Nanobody mutations against a Kangiella nuclear transport factor 2 family protein

Target, possibly one domain of the full protein: MSKTELSELKLNQLTPEQRLKITQDIVDDLVRALNVGNYSLVWRYFSDEFTKTMGAAEFSSLHQKVTNQYQKLRVQEQTSSRLKDGNLFEQWLISTDSSQTLSLSLELTAVKEFLVIENLSLDKA

Starting nanobody: DVQLQESGGGLVQAGGSLRLSCAASGSILGFLVVGWWRQAPGKEREFVARIIHRHVITLADSVKGRFTISIDSAENTLALQMNRLKPEDTAVYYCFAAIRRRYWGQGTQVTVSS

The predicted pose of the binder on its target:
């Protein structure tokens, strides 16, 4: 096993507690960025492939849609976290100022040392 | 453009301690991975310690229990506290940081005499 492979992040080598600490920070930053429309807070979490469809303009549009419909979003809790074939699938409960509750769905994977978002969606819970 | 600069190296007797610091031109918390690697003469660069996503700390087996890695967000620095130093710890120590692109510092020499 080479020393280069020891530097890579492996999802199956993280404990559930370690995964939660990482994804809690990612979700907190994502929701903060959605509330203020600041792509610079989150672009580092997006995979190269995801940025092709979720760039700065697309994120700004999502921010406007979300805040117009729901006003302020707040992270509540993780409702599921499931590791399958090197991909991490998570659901997070999101409360809003509009009394609607939302579910944030994330698909994450490890690329080198990084846990990155391959896809996200925000739906009514 | 990111610049990293190590400090705190030097000569110390075996059993002693040193604290290395790494200053970054940008915010240290903006990196997803920060850490320390080292290279002894005639050897390949080897992993010492890192913090992944601000929360996951890993250390090389050879330094566990002796070295501690931390971020000082107020000073915007990455630190490596090295205790109970051994001659085998003699190396140039490099600061490392990554967002997508990887960045390395210039290195700081640590020499541990018997």
């Amino acid at each position: 096993m080479s020393k280069t492979e020891l530097s890579e992040l492996k999802l199956n080598q993280l404990t559930p507690e370690q995964r939660l600490k990482i994804t809690q920070d990612i979700v907190d930053d994502l929701v903060r960025a959605l509330n203020v429309g600041n792509y610079s807070l989150v672009w580092r979490y997006f995979s190269d492939e995801f940025t092709k469809t979720m760039g700065a303009a697309e994120f700004s549009s999502l921010h406007q849609k979300v805040t117009n419909q729901y006003q302020k979003l707040r992270v509540q809790e993780q409702t599921s976290s499931r590791l399958k074939d090197g991909n991490l699938f998570e659901q997070w409960l999101i409360s809003t100022d509009s009394s609607q509750t939302l579910s944030l769905s994330l698909e994450l994977t490890a690329v080198k040392e990084f846990l990155v978002i391959e896809n996200l969606s925000l739906d009514k819970a | 453009d990111v610049q990293l600069q190590e400090s705190g190296g030097g000569l110390v007797q075996a059993g002693g301690s040193l604290r290395l610091s790494c200053a970054a031109s940008g915010s240290i918390l903006g990196f997803l991975v920060v850490g320390w690697w080292r290279q002894a003469p005639g050897k390949e660069r080897e992993f010492v310690a890192r913090i992944i996503h601000r929360h996951v700390i890993t250390l090389a087996d050879s330094v566990k229990g002796r070295f501690t890695i931390s971020i000082d967000s107020a000073e915007n620095t990455l630190a490596l506290q090295m205790n109970r130093l051994k001659p085998e710890d003699t190396a140039v120590y490099y600061c490392f940081a990554a967002i997508r692109r990887r960045y390395w510092g210039q290195g700081t020499q640590v020499t541990v005499s018997s």

Numbering is sequential along each chain, with no antibody scheme. The nanobody's CDR2 lies along a target helix bearing Q18, K21, I22 and D25. CDR1 and CDR3 meet the target's W43 to D48 stretch and its E113 to L115 segment. All structures and binding effects here come from computation, not experiment. Each mutant is made from, and compared with, the reference: the best design so far.

Mutant 1. L32→W in CDR1, with R54→Q and H55→D in CDR2, is predicted to destabilize the complex. In the reference, L32 packs against target R44, Y45 and F114, R54 pairs with target D29, and H55 hydrogen-bonds to target D25. The mutant cannot be placed reliably. Tryptophan may be too bulky, and aspartate could repel D25, but these effects are not separated.

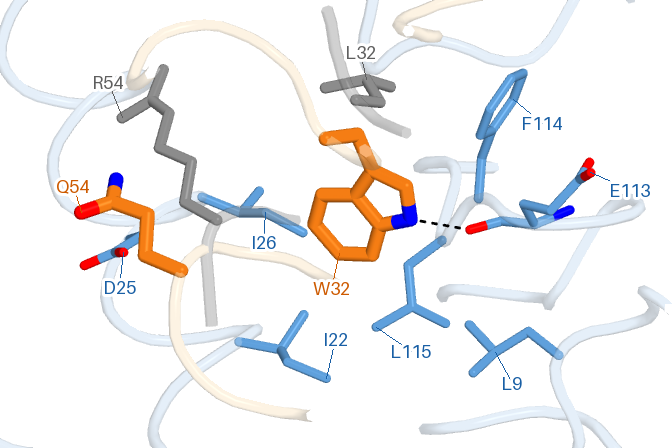
L32→W and R54→Q near target I22, D25 and F114, with old side chains gray, new ones orange and target residues blue. The close-ups each come from a single predicted structure, whose polar contacts are dashed; some don't hold up in repeat predictions, and the text doesn't count them.

Mutant 2. R54→K in CDR2 and R100→K in CDR3 are predicted to stabilize the complex. Position 54 switches its salt bridge from target D29 to D25 and no longer sits near the like charge of target R44, a plausible benefit. K100 preserves arginine's contacts with the target: packing on W43, a hydrogen bond to the F46 backbone and a salt bridge to D48. Both lysines enter the reference.

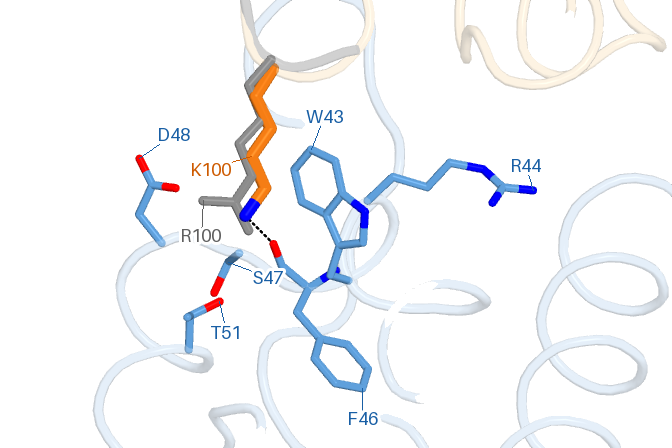
R100→K with target W43, F46 and D48.

Mutant 3. I52→L in CDR2 leaves predicted stability essentially unchanged. Both isomers pack against target L9, which seems indifferent to where the side chain branches. The reference keeps I52.

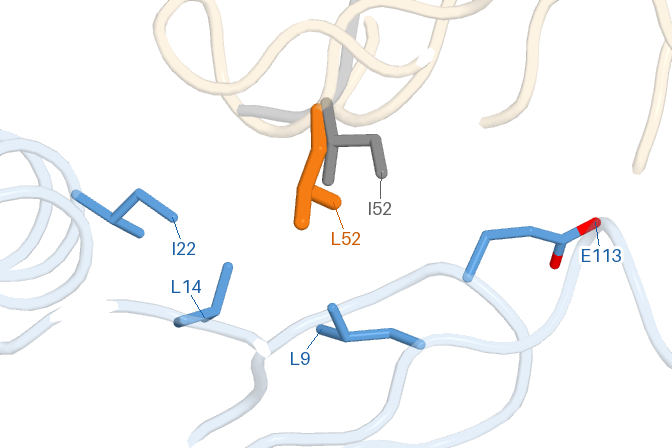
I52→L with target L9, L14, I22 and E113.

Mutant 4. With F96→Y in CDR3, the prediction is a more stable complex. Phenylalanine only grazes target E113, whereas tyrosine packs against it and donates a hydrogen bond. The hydroxyl is the sole chemical difference, so that bond probably explains the gain. Y96 is carried forward.

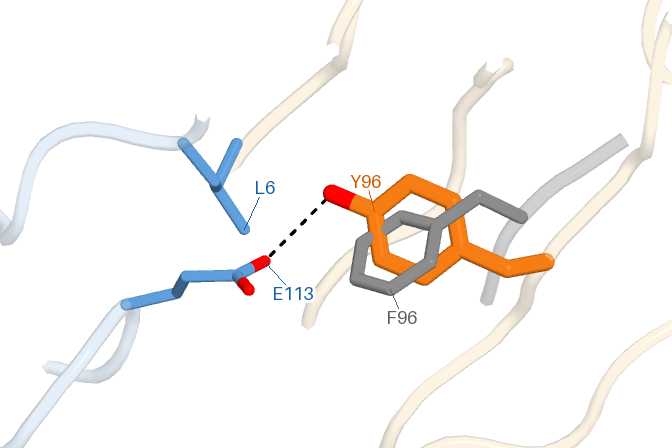
F96→Y with target L6 and E113.

Mutant 5. I57→T in CDR2 and I99→M in CDR3 have no clear effect on predicted stability. Neither residue at 57 makes lasting contact with the target. I99 packs against target W43 and R44, while methionine just brushes W43 and F114, at no evident cost to the pair. Neither mutation is kept.

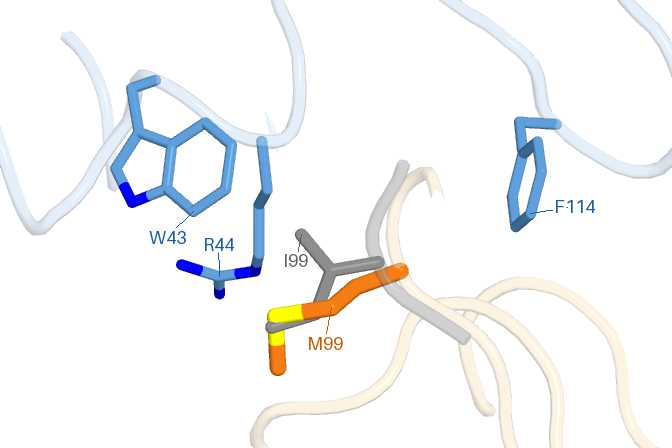
I99→M with target W43, R44 and F114.

Mutant 6. A98→G and I99→M, both in CDR3, are expected to stabilize the complex. Removing the methyl at 98 leaves only slight contact with target F114, and M99 now packs against target W43, having given up isoleucine's contact with R44. Since methionine brought no gain in mutant 5, glycine may help the loop accommodate it, though neither is tested alone. This becomes the reference.

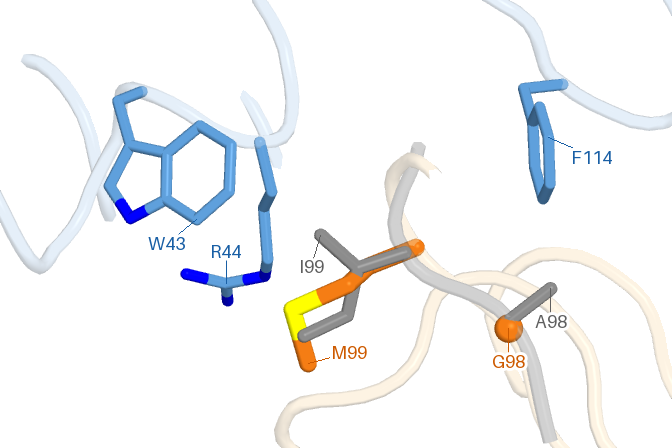
I99→M and A98→G with target W43, R44 and F114.

Mutant 7. G30→D in CDR1 and M99→V in CDR3 make little difference to predicted stability. Position 30 hydrogen-bonds to target R44 through its backbone, which aspartate can do as well as glycine. Valine packs against target R44 instead of W43, and binder R50 gains contact with target E113. The reference stands.

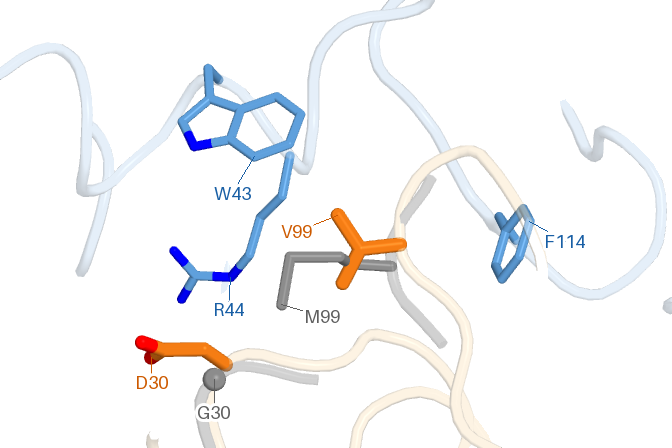
M99→V and G30→D with target W43, R44 and F114.

Mutant 8. K54→P in CDR2 and Y96→F in CDR3 are predicted to destabilize the complex severely. No dependable binding arrangement emerges. The mutations remove the charge that pairs with target D25 and the hydroxyl that bonds to target E113, and proline may also distort CDR2. Both are discarded.

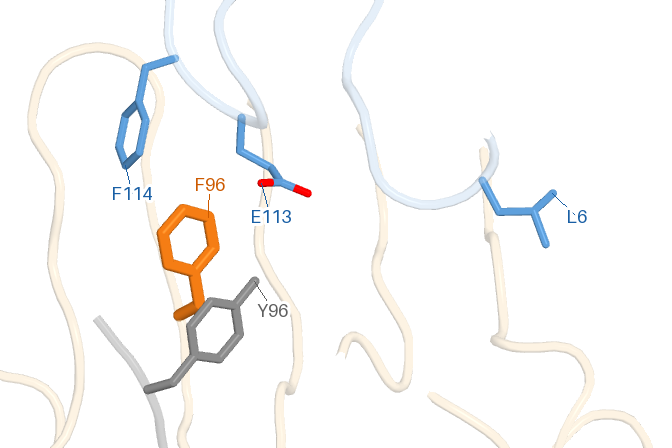
Y96→F with target L6, E113 and F114.

Mutant 9. V33→A in CDR1 and T58→E in CDR2 stabilize the modelled complex. Alanine still packs against target E113 and F114, and position 58, previously clear of the target, now grazes L6. Binder E46, I52 and M99 gain packing on target K3, E113 and R44, respectively, while binder R50 loses a salt bridge to E113 and H53 and V56 shed some packing. The smaller residue may let the interface resettle, but the contacts give no clear cause. Both mutations join the reference.

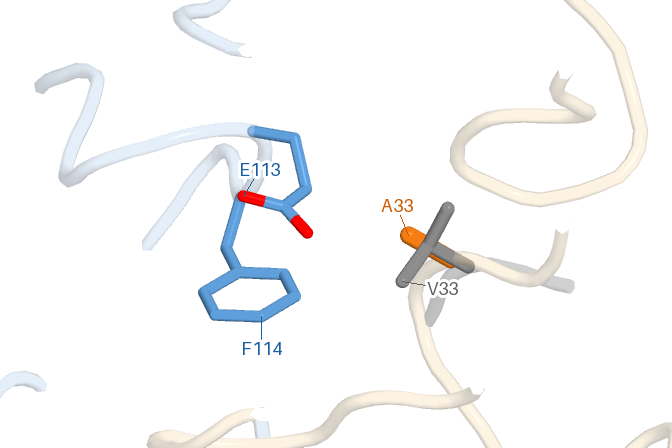
V33→A with target E113 and F114.

Mutant 10. For R50→F in CDR2 and K100→F in CDR3, strong destabilization is predicted. In the reference, R50 hydrogen-bonds to the backbone of target L6 and S7, while K100 engages the target's F46 backbone and D48. Phenylalanine side chains offer neither hydrogen-bond donors nor charge, which may be why the mutant's placement is uncertain. The reference is retained.

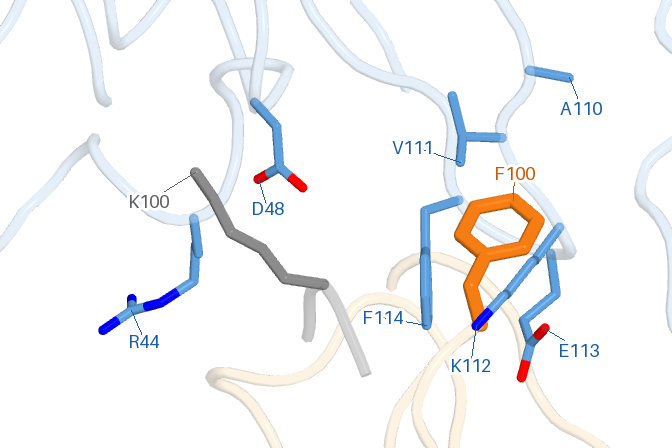
K100→F, laid onto the earlier design's pose, with target R44, D48 and F114.

Mutant 11. G98→Q in CDR3 is predicted to destabilize the complex sharply. Glutamine packs against target F114, which glycine hardly reaches, and binder W37 and R50 gain contacts too. However, binder A33 loses its packing on target E113, E46 leaves target K3, and R50 loses its bond to the target L6 backbone. A large side chain here probably pushes the partners out of their preferred fit, so more contact need not help. G98 stays.

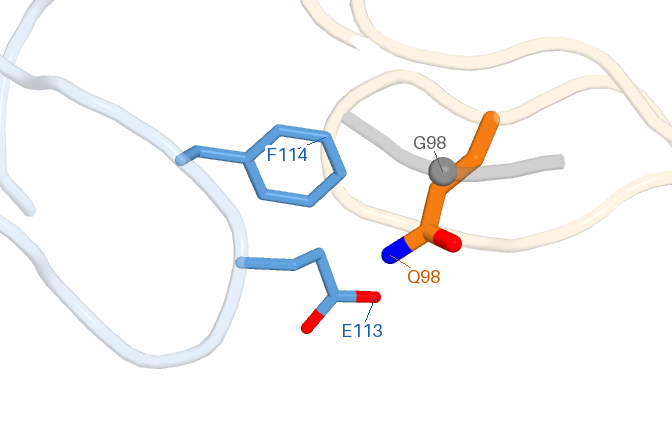
G98→Q with target E113 and F114.

Mutant 12. L32→M in CDR1 and K100→Y in CDR3 give a far less stable complex in the prediction. Methionine keeps leucine's contact with target F114 but loses R44 and Y45. Tyrosine merely skims target D48, forfeiting lysine's salt bridge, backbone bond and packing. Either loss could account for the result, and neither mutation is adopted.

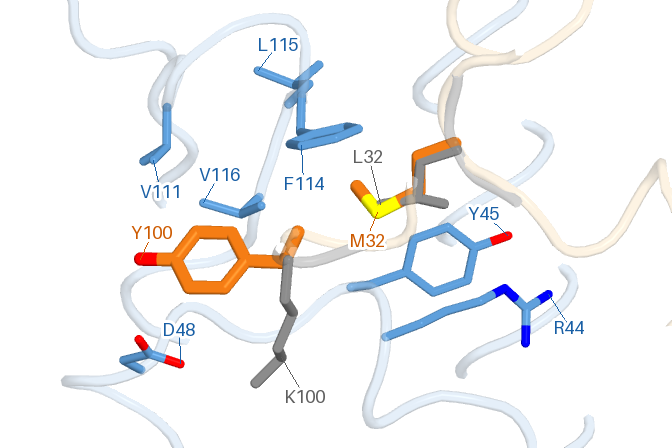
K100→Y and L32→M with target R44, Y45, D48 and F114.

Mutant 13. K54→L in CDR2 and K100→R in CDR3 are expected to destabilize the complex. Leucine cannot form the salt bridge to target D25 and makes only glancing contact. Arginine retains the bonds to target F46 and D48, though not the packing on R44. The lost charge at 54 is the likelier cause, but it is not isolated. Both lysines remain.

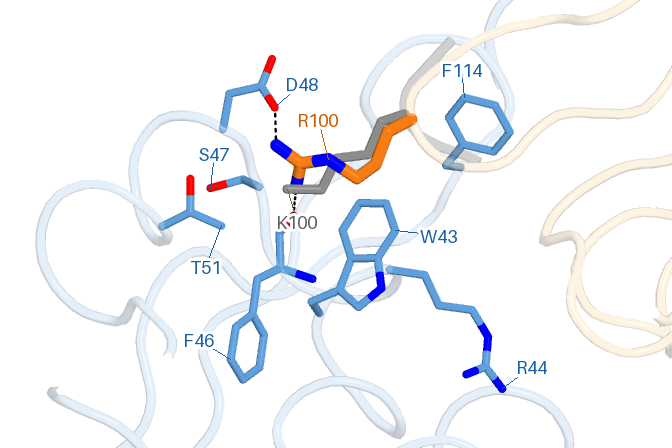
K100→R with target W43, R44, F46 and D48.

Mutant 14. G30→D in CDR1, I52→L in CDR2 and R101→G in CDR3 together are predicted to stabilize the complex. D30 keeps the backbone bond to target R44, L52 holds target E113 but releases L9, and position 101 remains marginal to target F114. Binder framework residue W37 gains packing on target E5 and L6, and binder R50 trades its bond to the L6 backbone for one to S7. The first two mutations appeared in neutral mutants, which hints at R101→G, but the background has since changed. All three are carried forward.

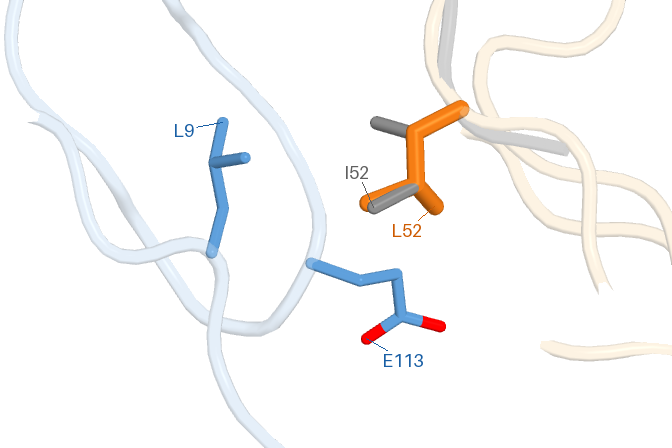
I52→L with target L9 and E113.

Mutant 15. Y96→M in CDR3 destabilizes the complex as modelled. Methionine loses tyrosine's hydrogen bond to target E113 and its packing on target L6. Binder W37 also comes away from target T4, E5 and L6, and new contacts from binder A33 and R50 apparently do not compensate. As in mutant 4, tyrosine is preferred, and it stays.

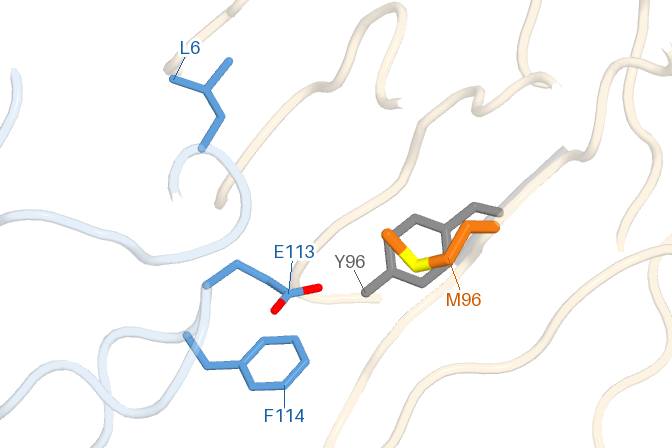
Y96→M with target L6, E113 and F114.

Mutant 16. L32→S in CDR1 and H53→I in CDR2 bring a large predicted destabilization. The mutant has no trustworthy docked structure. Serine is probably too small and polar to replace leucine against target R44, Y45 and F114. H53 packs against target I22 and L115 and hydrogen-bonds to the L115 backbone, a polar role that isoleucine's side chain cannot fill. The reference is unchanged.

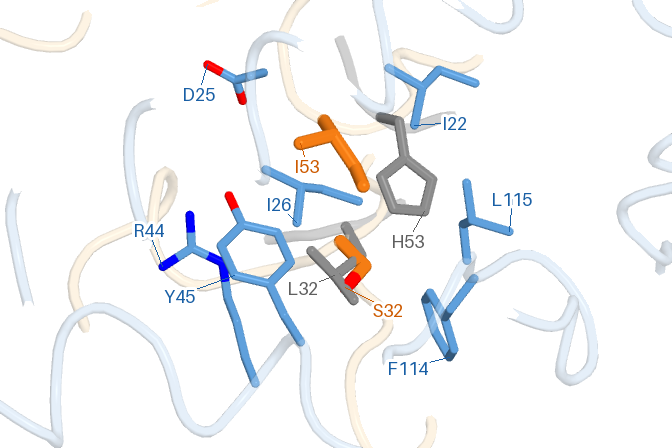
H53→I and L32→S with target I22, Y45, F114 and L115.

Mutant 17. L52→M in CDR2, with Y96→L and G98→N in CDR3, is predicted to destabilize the complex greatly. M52 adds packing on target L9, and N98 hydrogen-bonds to target E113 and packs against F114. Yet L96 loses tyrosine's hold on target L6 and E113, and binder A33 parts from F114. The result fits the costs seen separately for replacing Y96 and enlarging G98. None is kept.

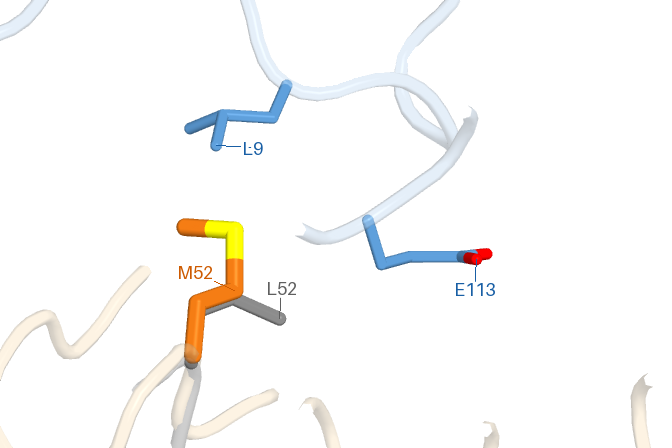
L52→M with target L9 and E113.

Mutant 18. L32→I in CDR1 and K54→R in CDR2 are expected to leave the complex much less stable. Isoleucine still packs against target R44, Y45 and F114, and arginine still pairs with target D25, so the direct contacts do not explain the drop. Binder A33, W37 and R50 lose contacts while F47 and K100 gain some, suggesting a shifted fit. The reference holds.

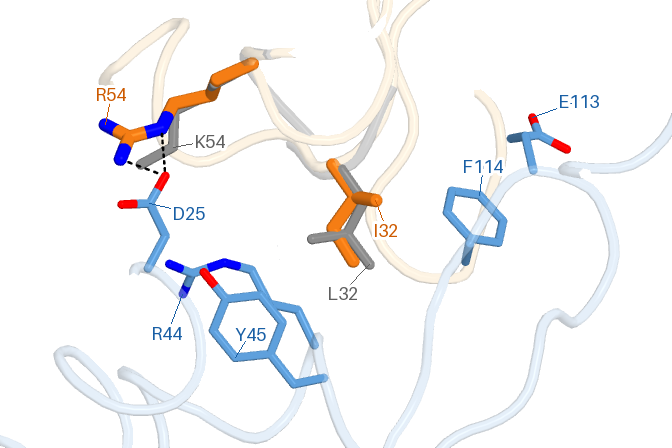
L32→I and K54→R with target D25, R44, Y45 and F114.

Mutant 19. L52→I in CDR2 and M99→Q in CDR3 lower the complex's predicted stability. Position 52 still packs against target E113, position 99 moves from target R44 to W43, and binder H53 regains target Y45. Given the neutral swap in mutant 3, the polar glutamine is the likelier liability, although the contacts do not settle it. Neither mutation is retained.

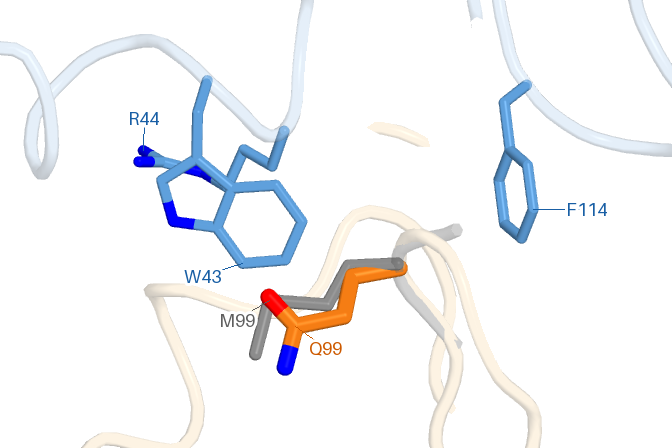
M99→Q with target W43, R44 and F114.

The best design overall is mutant 14, predicted to form a far more stable complex than the starting nanobody, with a confidently modelled interface. It carries G30→D, V33→A, I52→L, R54→K, T58→E, F96→Y, A98→G, I99→M, R100→K and R101→G.

Final nanobody: DVQLQESGGGLVQAGGSLRLSCAASGSILDFLAVGWWRQAPGKEREFVARILHKHVIELADSVKGRFTISIDSAENTLALQMNRLKPEDTAVYYCYAGMKGRYWGQGTQVTVSS

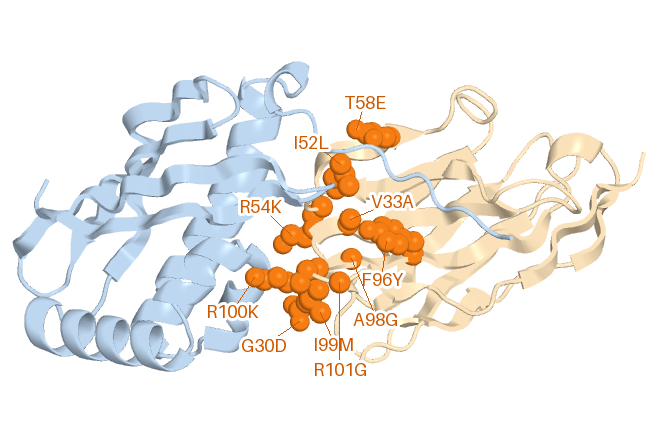
The final complex, with the target pale blue, the nanobody pale orange and side chains that differ from the start as orange spheres.

Against this target, the predictions favor complementary partners for its acidic residues: binder K54 and H55 for D25, K100 for D48 and the nearby F46 backbone, and Y96 and R102 for E113. Tyrosine at 96 has the clearest support, from single mutations. Binder R50 and H53 supply hydrogen bonds to target S7 and the L115 backbone, while W37 and V56 pack against target T4 to L6 and L14 and Q18, respectively.

Around target R44, Y45 and F114, the predictions favor leucine at binder position 32, small residues at 33 and 98, and a nonpolar side chain at 99. Position 52 accepts leucine or isoleucine. They disfavor bulk at 98, loss of tyrosine at 96, aromatics at 100 and uncharged residues at 54. Every mutant replacing L32 also fares worse, even with isoleucine, though the evidence at 32, 54 and 100 comes only from combined mutations.